The target is the nucleotide exchange factor GrpE from Chitinophagaceae.

Target sequence: MQHTLAIINQVFEIKQKLEQDNLAGKFERNFNRLFSAFEEEGYTCNNPLGERYTDSRSDCTANIVGRESKNMMITQVIKPIIYQKENGALTLIQKGIVIVESK

Starting nanobody, numbered sequentially along the chain: EVQLVESGGGLVQAGGSLRLSCAASGFSVSDHLATWYRQAPGKEREWVAAILLDDSTKYADSVKGRFTISRDNSKNTVYLQMNSLKPEDTAVYYCNVLETDPLGKIYNYWGQGTQVTVSS

This is the structural model for those sequences.
Amino acid sequence: MQHTLAIINQVFEIKQKLEQDNLAGKFERNFNRLFSAFEEEGYTCNNPLGERYTDSRSDCTANIVGRESKNMMITQVIKPIIYQKENGALTLIQKGIVIVESK
Amino acid sequence: EVQLVESGGGLVQAGGSLRLSCAASGFSVSDHLATWYRQAPGKEREWVAAILLDDSTKYADSVKGRFTISRDNSKNTVYLQMNSLKPEDTAVYYCNVLETDPLGKIYNYWGQGTQVTVSS
Repeated sequence: MQHTLAIINQVFEIKQKLEQDNLAGKFERNFNRLFSAFEEEGYTCNNPLGERYTDSRSDCTANIVGRESKNMMITQVIKPIIYQKENGALTLIQKGIVIVESK
Repeated sequence: EVQLVESGGGLVQAGGSLRLSCAASGFSVSDHLATWYRQAPGKEREWVAAILLDDSTKYADSVKGRFTISRDNSKNTVYLQMNSLKPEDTAVYYCNVLETDPLGKIYNYWGQGTQVTVSS
């Protein structure tokens, strides 16, 4: 589990860096196969980029940049939200680590 | 040993410039959230500027256009260039760097602070 989690996190980071440089399209098939392989092992990786952040959500740890407000958005994702399938149910095994900013 | 050390503070006349440095050892500043805060005597700590994972920068309104945050990965150092300094910029300036490990554990590193005093 610890090795698989670290691998998922590195694959996510590489994909994100390629997206920032508009190069991820060349590797779309490779990433799709990697994340499919993770799902076959029971791991689901969710990217909450662009979602609203509220104190009621329990799947992310937020790092606030600038002034705090009631209208906070996830503007960058440091680590994805990761679930593992156990006994037919998904268990949260990694909270997303995110940057939030006032919109 | 993990360390984050600020330097470059001092006494300067209004309208002058200073460059603060925040040097890291034991971890890398690249691709991490780095933030400058300041605290004047008798006041709460104030967010000043941040450089985000993608190197985009954000500034408090009170310093926008005068201060520039930057990062030099080869020197493992975050900078705050402060121009057109005003007496109200007088404070202890603190650097904070957020690090995460491969398993998603969060580490917040703080420097000791460096004093900036702007005389009128």

All structures and binding outcomes here are computed predictions, not measurements.

## Mutant 1

What does L53→Y, in CDR2, do to the starting nanobody?

It is predicted to impair binding severely. Leucine rests against target I78, whereas the tyrosine mutant cannot be placed reliably on GrpE. The larger ring may not fit, and the starting design remains the incumbent.

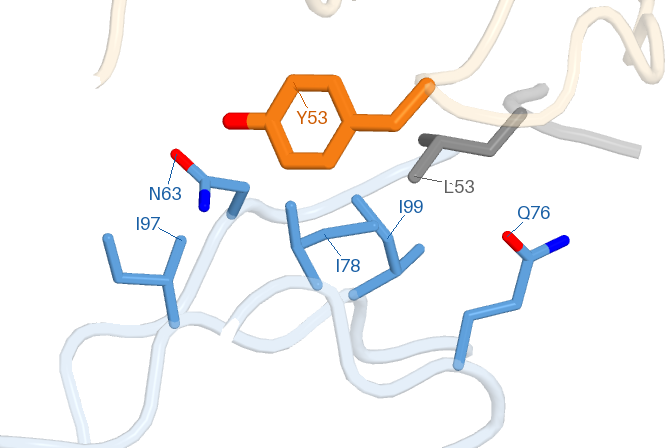
L53→Y, with the old side chain gray, the new one orange, and target residues including Q76 and I78 blue. Here and below, any dashes link polar atoms that lie close in one sampled model; the text follows the consensus of the predictions, so the two can differ.

## Mutant 2

How does G104→A in CDR3 fare?

The predicted effect is positive, and this mutant becomes the incumbent. Glycine only grazes target N9, K79, Q94 and I97, while alanine settles against K79 and Q94, its methyl group probably filling a small gap. Binder T100 also gains a hydrogen bond to target K79, binder L52 reaches target V65, and binder L103 trades target L5 for A6.

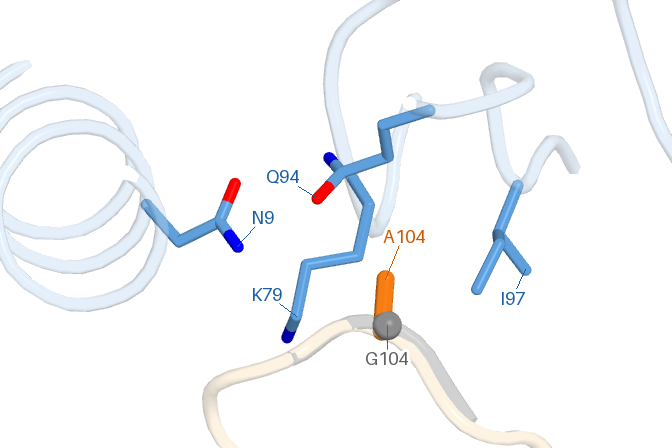
G104→A with target N9, K79, Q94 and I97.

## Mutant 3

What follows from L52→S in CDR2?

The predicted effect is strongly negative. Leucine lies across target V65, Q76 and I99, and serine leaves no trustworthy model of the complex. A small polar group probably cannot cover this largely nonpolar patch.

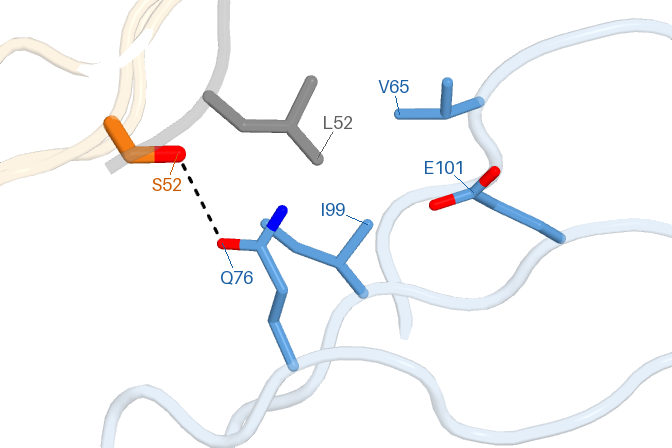
L52→S with target V65, Q76, I99 and E101.

## Mutant 4

Does T100→G in CDR3 help or hurt?

It is predicted to impair binding greatly. Threonine touches target I78 and I97 and hydrogen-bonds to K79. With glycine the binding arrangement becomes uncertain, plausibly because the methyl and hydroxyl groups are gone and the loop is more flexible.

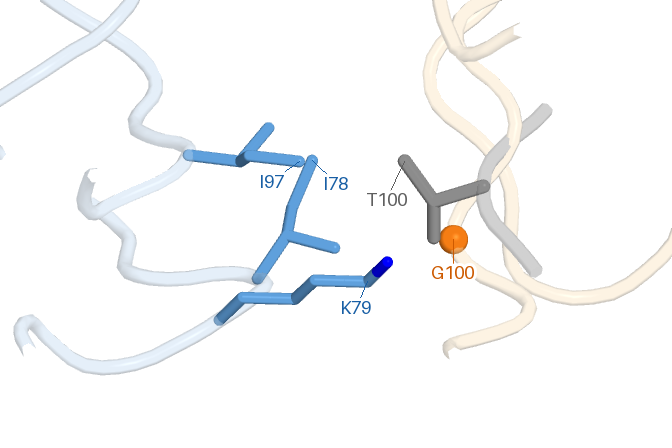
T100→G with target I78, K79 and I97.

## Mutant 5

What is the effect of K58→R in CDR2?

It is predicted to improve binding and joins A104 in the incumbent. Arginine keeps lysine's contact with target V65 and its salt bridge to E101, and also lies against E101. Its broad, flat guanidinium group likely adds contact surface while preserving the charge.

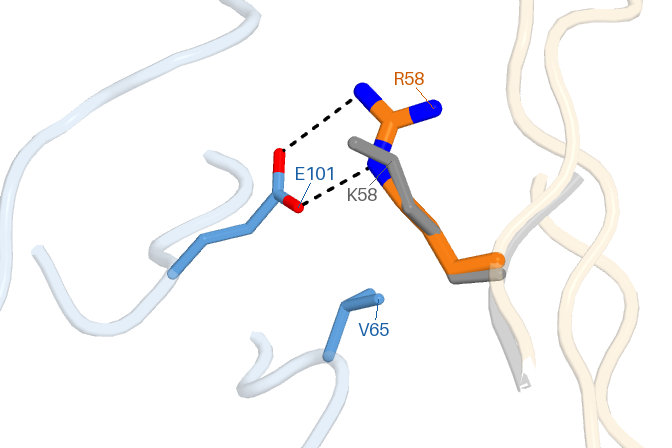
K58→R with target V65 and E101.

## Mutant 6

How does H32→L in CDR1 compare with the incumbent?

The predicted effect is positive, so L32 is carried forward with R58 and A104. Neither histidine nor leucine makes lasting contact with GrpE. Elsewhere, binder D31 is no longer close to the like-charged target E13, and binder T100 loses target I78. The benefit may be indirect, through a loop adjustment that eases repulsion.

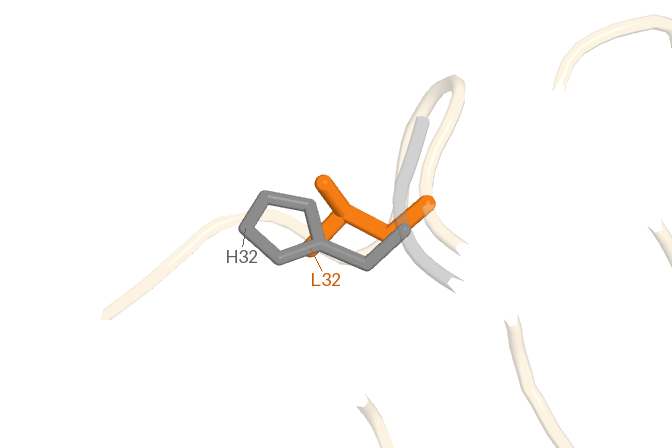
H32→L, with no target residue near enough to draw.

## Mutant 7

What happens with L52→Y in CDR2?

This mutation is predicted to impair binding sharply. Tyrosine retains target V65 and Q76 and reaches E101, forming a hydrogen bond, but gives up I99. Together with the serine result, this suggests that leucine's nonpolar fit against I99 matters more than an extra polar bond.

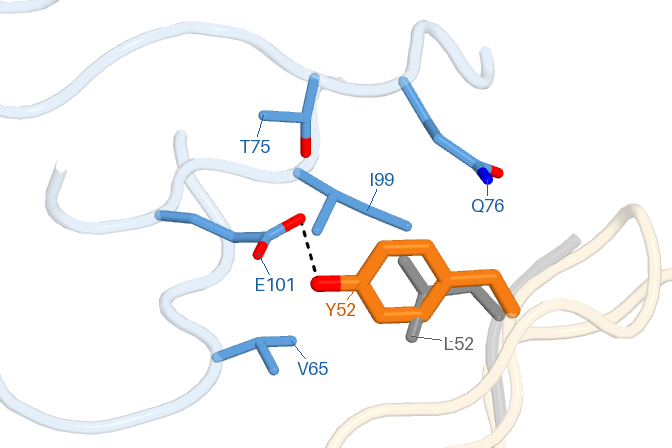
L52→Y with target V65, Q76, I99 and E101.

## Mutant 8

What does A50→L in CDR2 do?

Its predicted effect is strongly negative. Alanine just brushes target V65, and the leucine mutant has no dependable placement on GrpE. A likely reading is that there is little room here, despite the light contact.

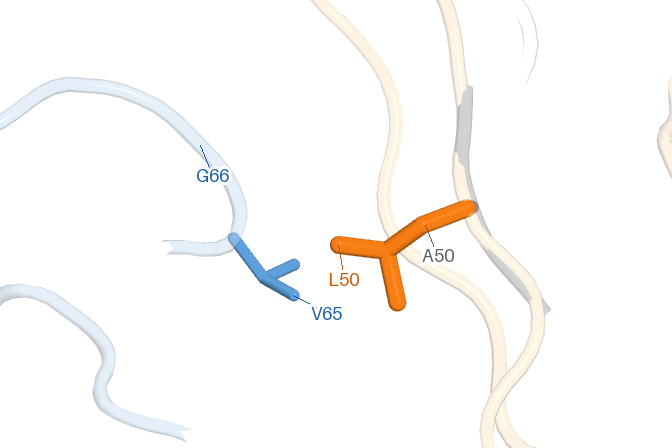
A50→L, laid onto the earlier design's pose, with target V65 and G66.

## Mutant 9

How does the incumbent respond to A104→L in CDR3?

The mutation is predicted to impair binding severely. Leucine keeps alanine's contact with target Q94 but loses K79. Binder T100 regains target I78 while losing I97 and its hydrogen bond to K79, and binder D101 forms a backbone hydrogen bond with that lysine. The site seems sized for a methyl group: glycine underfills it, and leucine disturbs the loop.

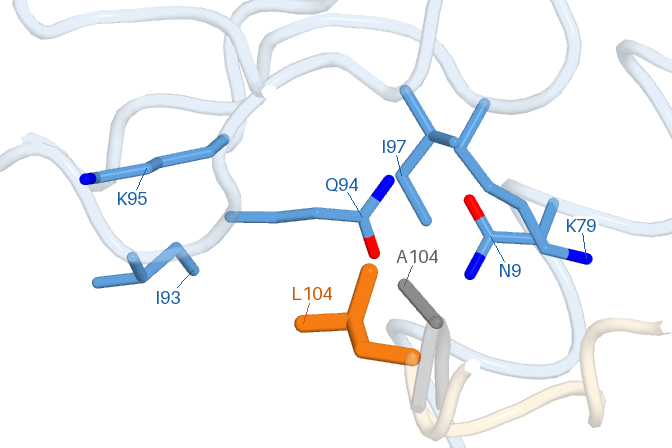
A104→L with target residues including K79, Q94 and I97.

## Mutant 10

What comes of L98→K in CDR3?

The predicted effect is large and negative. Lysine meets target N63 as leucine does, and binder T100 gains target I78, so the contacts do not explain the drop. Partly burying a charge is one possible cost.

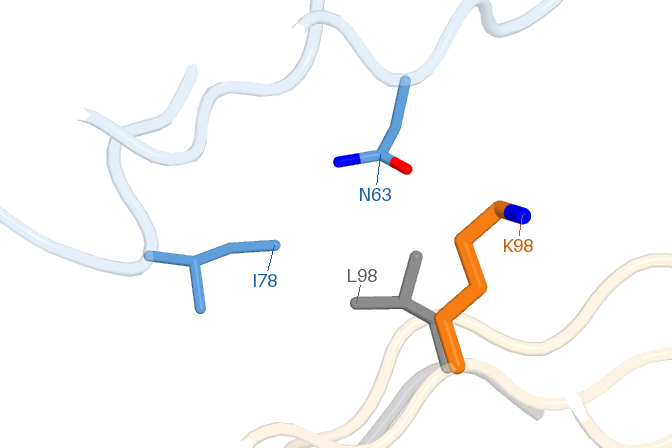
L98→K with target N63 and I78.

## Mutant 11

How does D31→N in CDR1 fare?

Predicted binding is about the same, and the incumbent keeps D31. Aspartate forms a salt bridge with target K17, while the similarly shaped but neutral asparagine simply rests against it. The charge itself therefore appears dispensable.

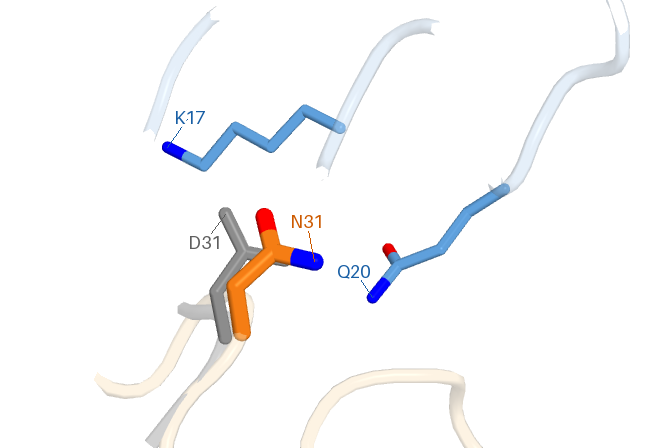
D31→N with target K17 and Q20.

## Mutant 12

What is the outcome of L98→G in CDR3?

It is predicted to impair binding greatly. Glycine loses leucine's contact with target N63, although binder L33 now reaches that residue. Binder T100 also loses target I97, and binder A104 loses target K79 and Q94. The side chain at 98 may help hold the rest of CDR3 in place.

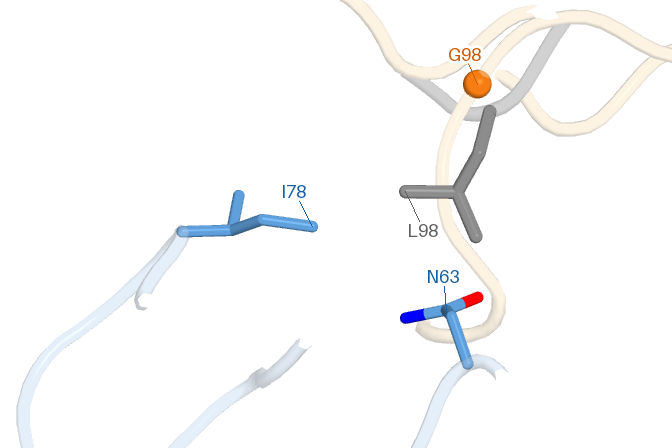
L98→G with target N63 and I78.

## Mutant 13

Does D31→V in CDR1 help or hurt?

The predicted effect is strongly negative. The salt bridge to target K17 disappears, and valine finds no consistent partner. Since neutral asparagine is tolerated, the cause is more likely the loss of all K17 contact, or valine's branched, nonpolar shape, than the missing charge.

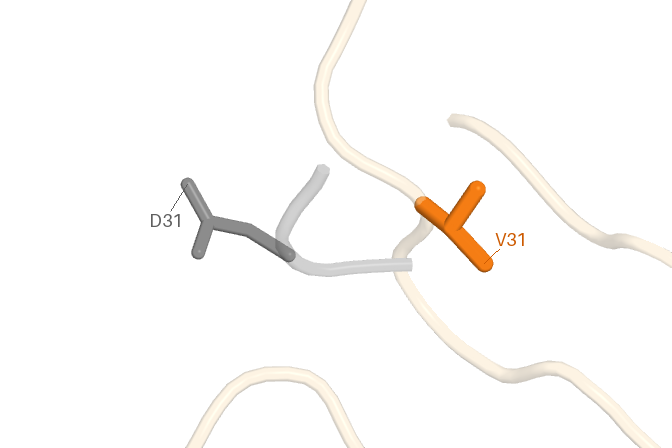
D31→V, with the old binder laid onto the new pose and no target residue near enough to draw.

## Mutant 14

What does P102→Y in CDR3 bring?

The predicted effect is roughly neutral, so P102 stays. Both residues touch target A6 and make a backbone hydrogen bond to N9, and tyrosine adds target Q10. The shared backbone interaction may count for more than the side chain.

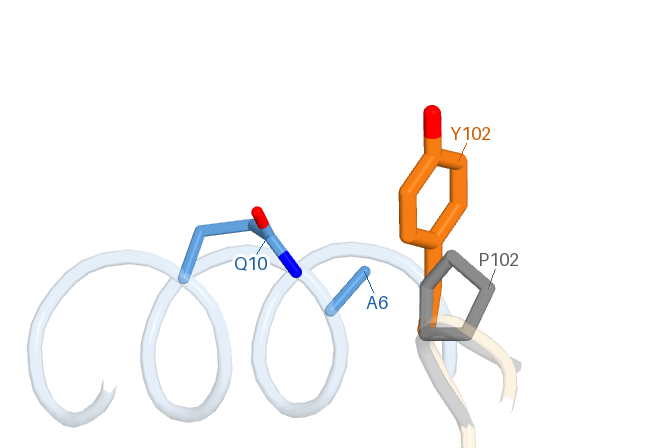
P102→Y with target A6 and Q10.

## Mutant 15

What happens with L33→I in CDR1?

It is predicted to impair binding sharply. Leucine spans target V65 and I99, while isoleucine holds only I99. New contacts from binder L53 to target Q76 and binder T100 to target I78 do not compensate. Because the two residues are isomers, the branch position probably decides the fit.

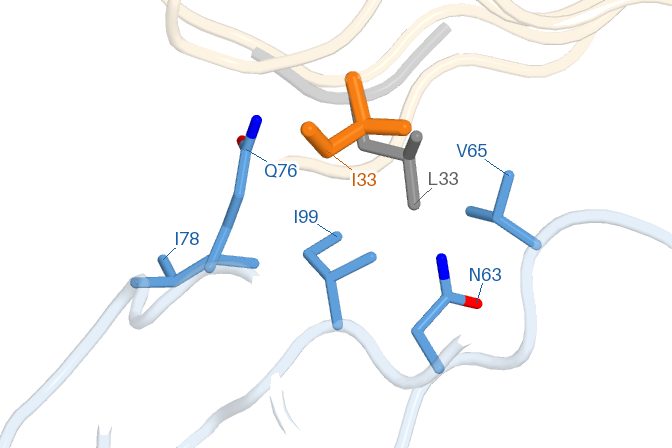
L33→I with target residues including V65 and I99.

## Mutant 16

How does L98→F in CDR3 compare with the incumbent?

Predicted binding is essentially unchanged, and L98 is retained. Phenylalanine keeps target N63 and adds I78 and I97, while binder L33 also reaches target N63. Set beside lysine and glycine, this suggests that a sizeable nonpolar side chain is needed, with no clear reward for further contact.

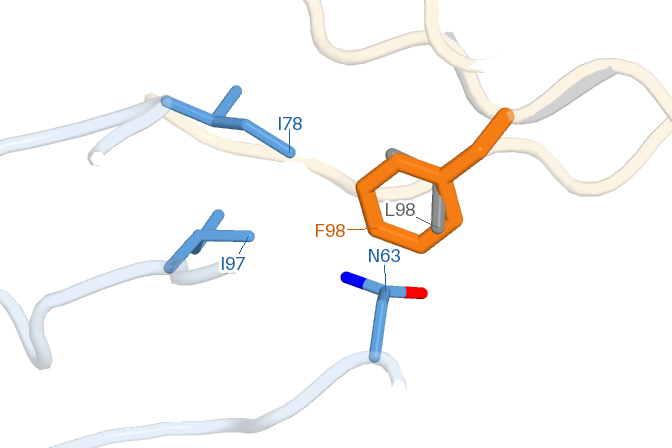
L98→F with target N63, I78 and I97.

## Mutant 17

What follows from S30→E in CDR1?

The predicted effect is about neutral, and the incumbent stands. Neither serine nor glutamate engages GrpE consistently, which may explain the tolerance. Binder T100 loses target I97 at no evident cost.

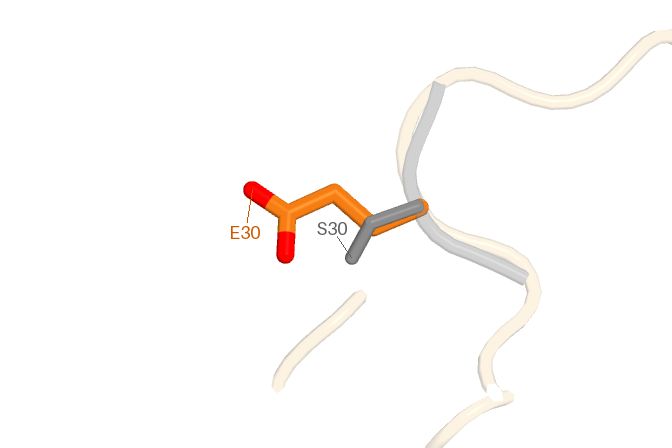
S30→E, with no target residue near enough to draw.

## Mutant 18

What is the effect of L53→D in CDR2?

It is predicted to impair binding severely. In the incumbent, leucine leans on target I78 and makes a backbone hydrogen bond to Q76. With aspartate, no convincing complex emerges. As tyrosine also fares poorly, this spot seems to need a moderately sized aliphatic group.

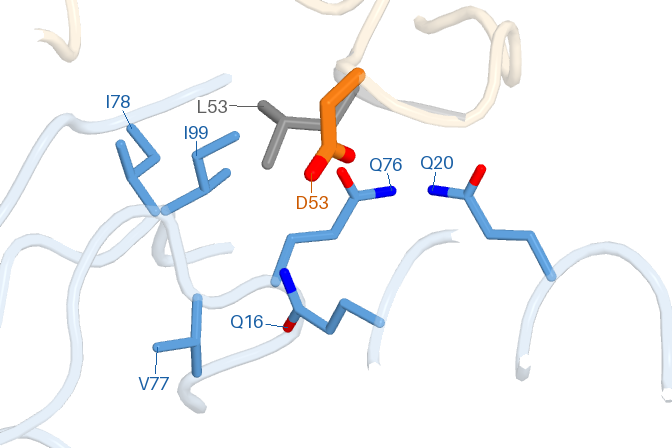
L53→D, laid onto the earlier design's pose, with target residues including Q76, V77 and I78.

## Mutant 19

What does L103→F in CDR3 do?

It leaves predicted binding much as it was and is not adopted. Both side chains lie against Q2 and A6 on a target helix, though binder T100 loses target I97 in the mutant. This surface apparently accepts either nonpolar shape.

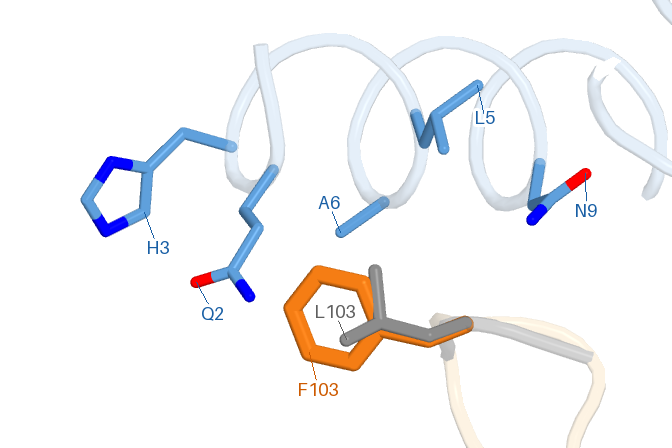
L103→F with target residues including Q2, L5 and A6.

## What GrpE wants from a binder

The best design overall is H32→L/K58→R/G104→A. It is predicted to bind far better than the starting nanobody, and its interface is modelled with confidence.

Final sequence: EVQLVESGGGLVQAGGSLRLSCAASGFSVSDLLATWYRQAPGKEREWVAAILLDDSTRYADSVKGRFTISRDNSKNTVYLQMNSLKPEDTAVYYCNVLETDPLAKIYNYWGQGTQVTVSS

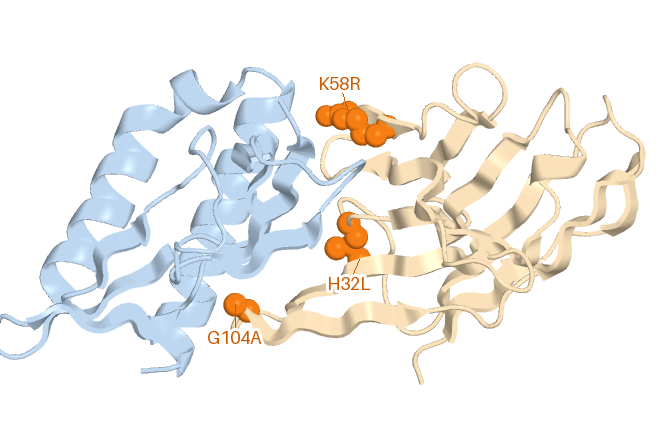
The whole final complex, with GrpE pale blue, the nanobody pale orange and the H32→L/K58→R/G104→A side chains as orange spheres.

The predictions favor closely fitted nonpolar side chains over the target's strands and the adjoining loop. Binder L33 and L52 cover target V65 and I99, binder L53 sits on target I78, and leucine or phenylalanine at binder 98 meets target N63. Binder W47, D54 and I106 also make contact, but their alternatives are untested.

Around this core, the models prefer arginine at 58 for target E101, threonine at 100 for target K79, and alanine at 104 against target K79 and Q94. Aspartate or asparagine at 31 suits target K17, and leucine at 32 seems to help indirectly. Binder positions 30, 102 and 103 each tolerate the one replacement tried.

The predictions disfavor added bulk at binder 50 or beyond alanine at 104, glycine at 98 or 100, lysine at 98 and valine at 31. They also argue against replacing L52 or L53 with tyrosine or a small polar residue, and against even the subtle change to isoleucine at 33.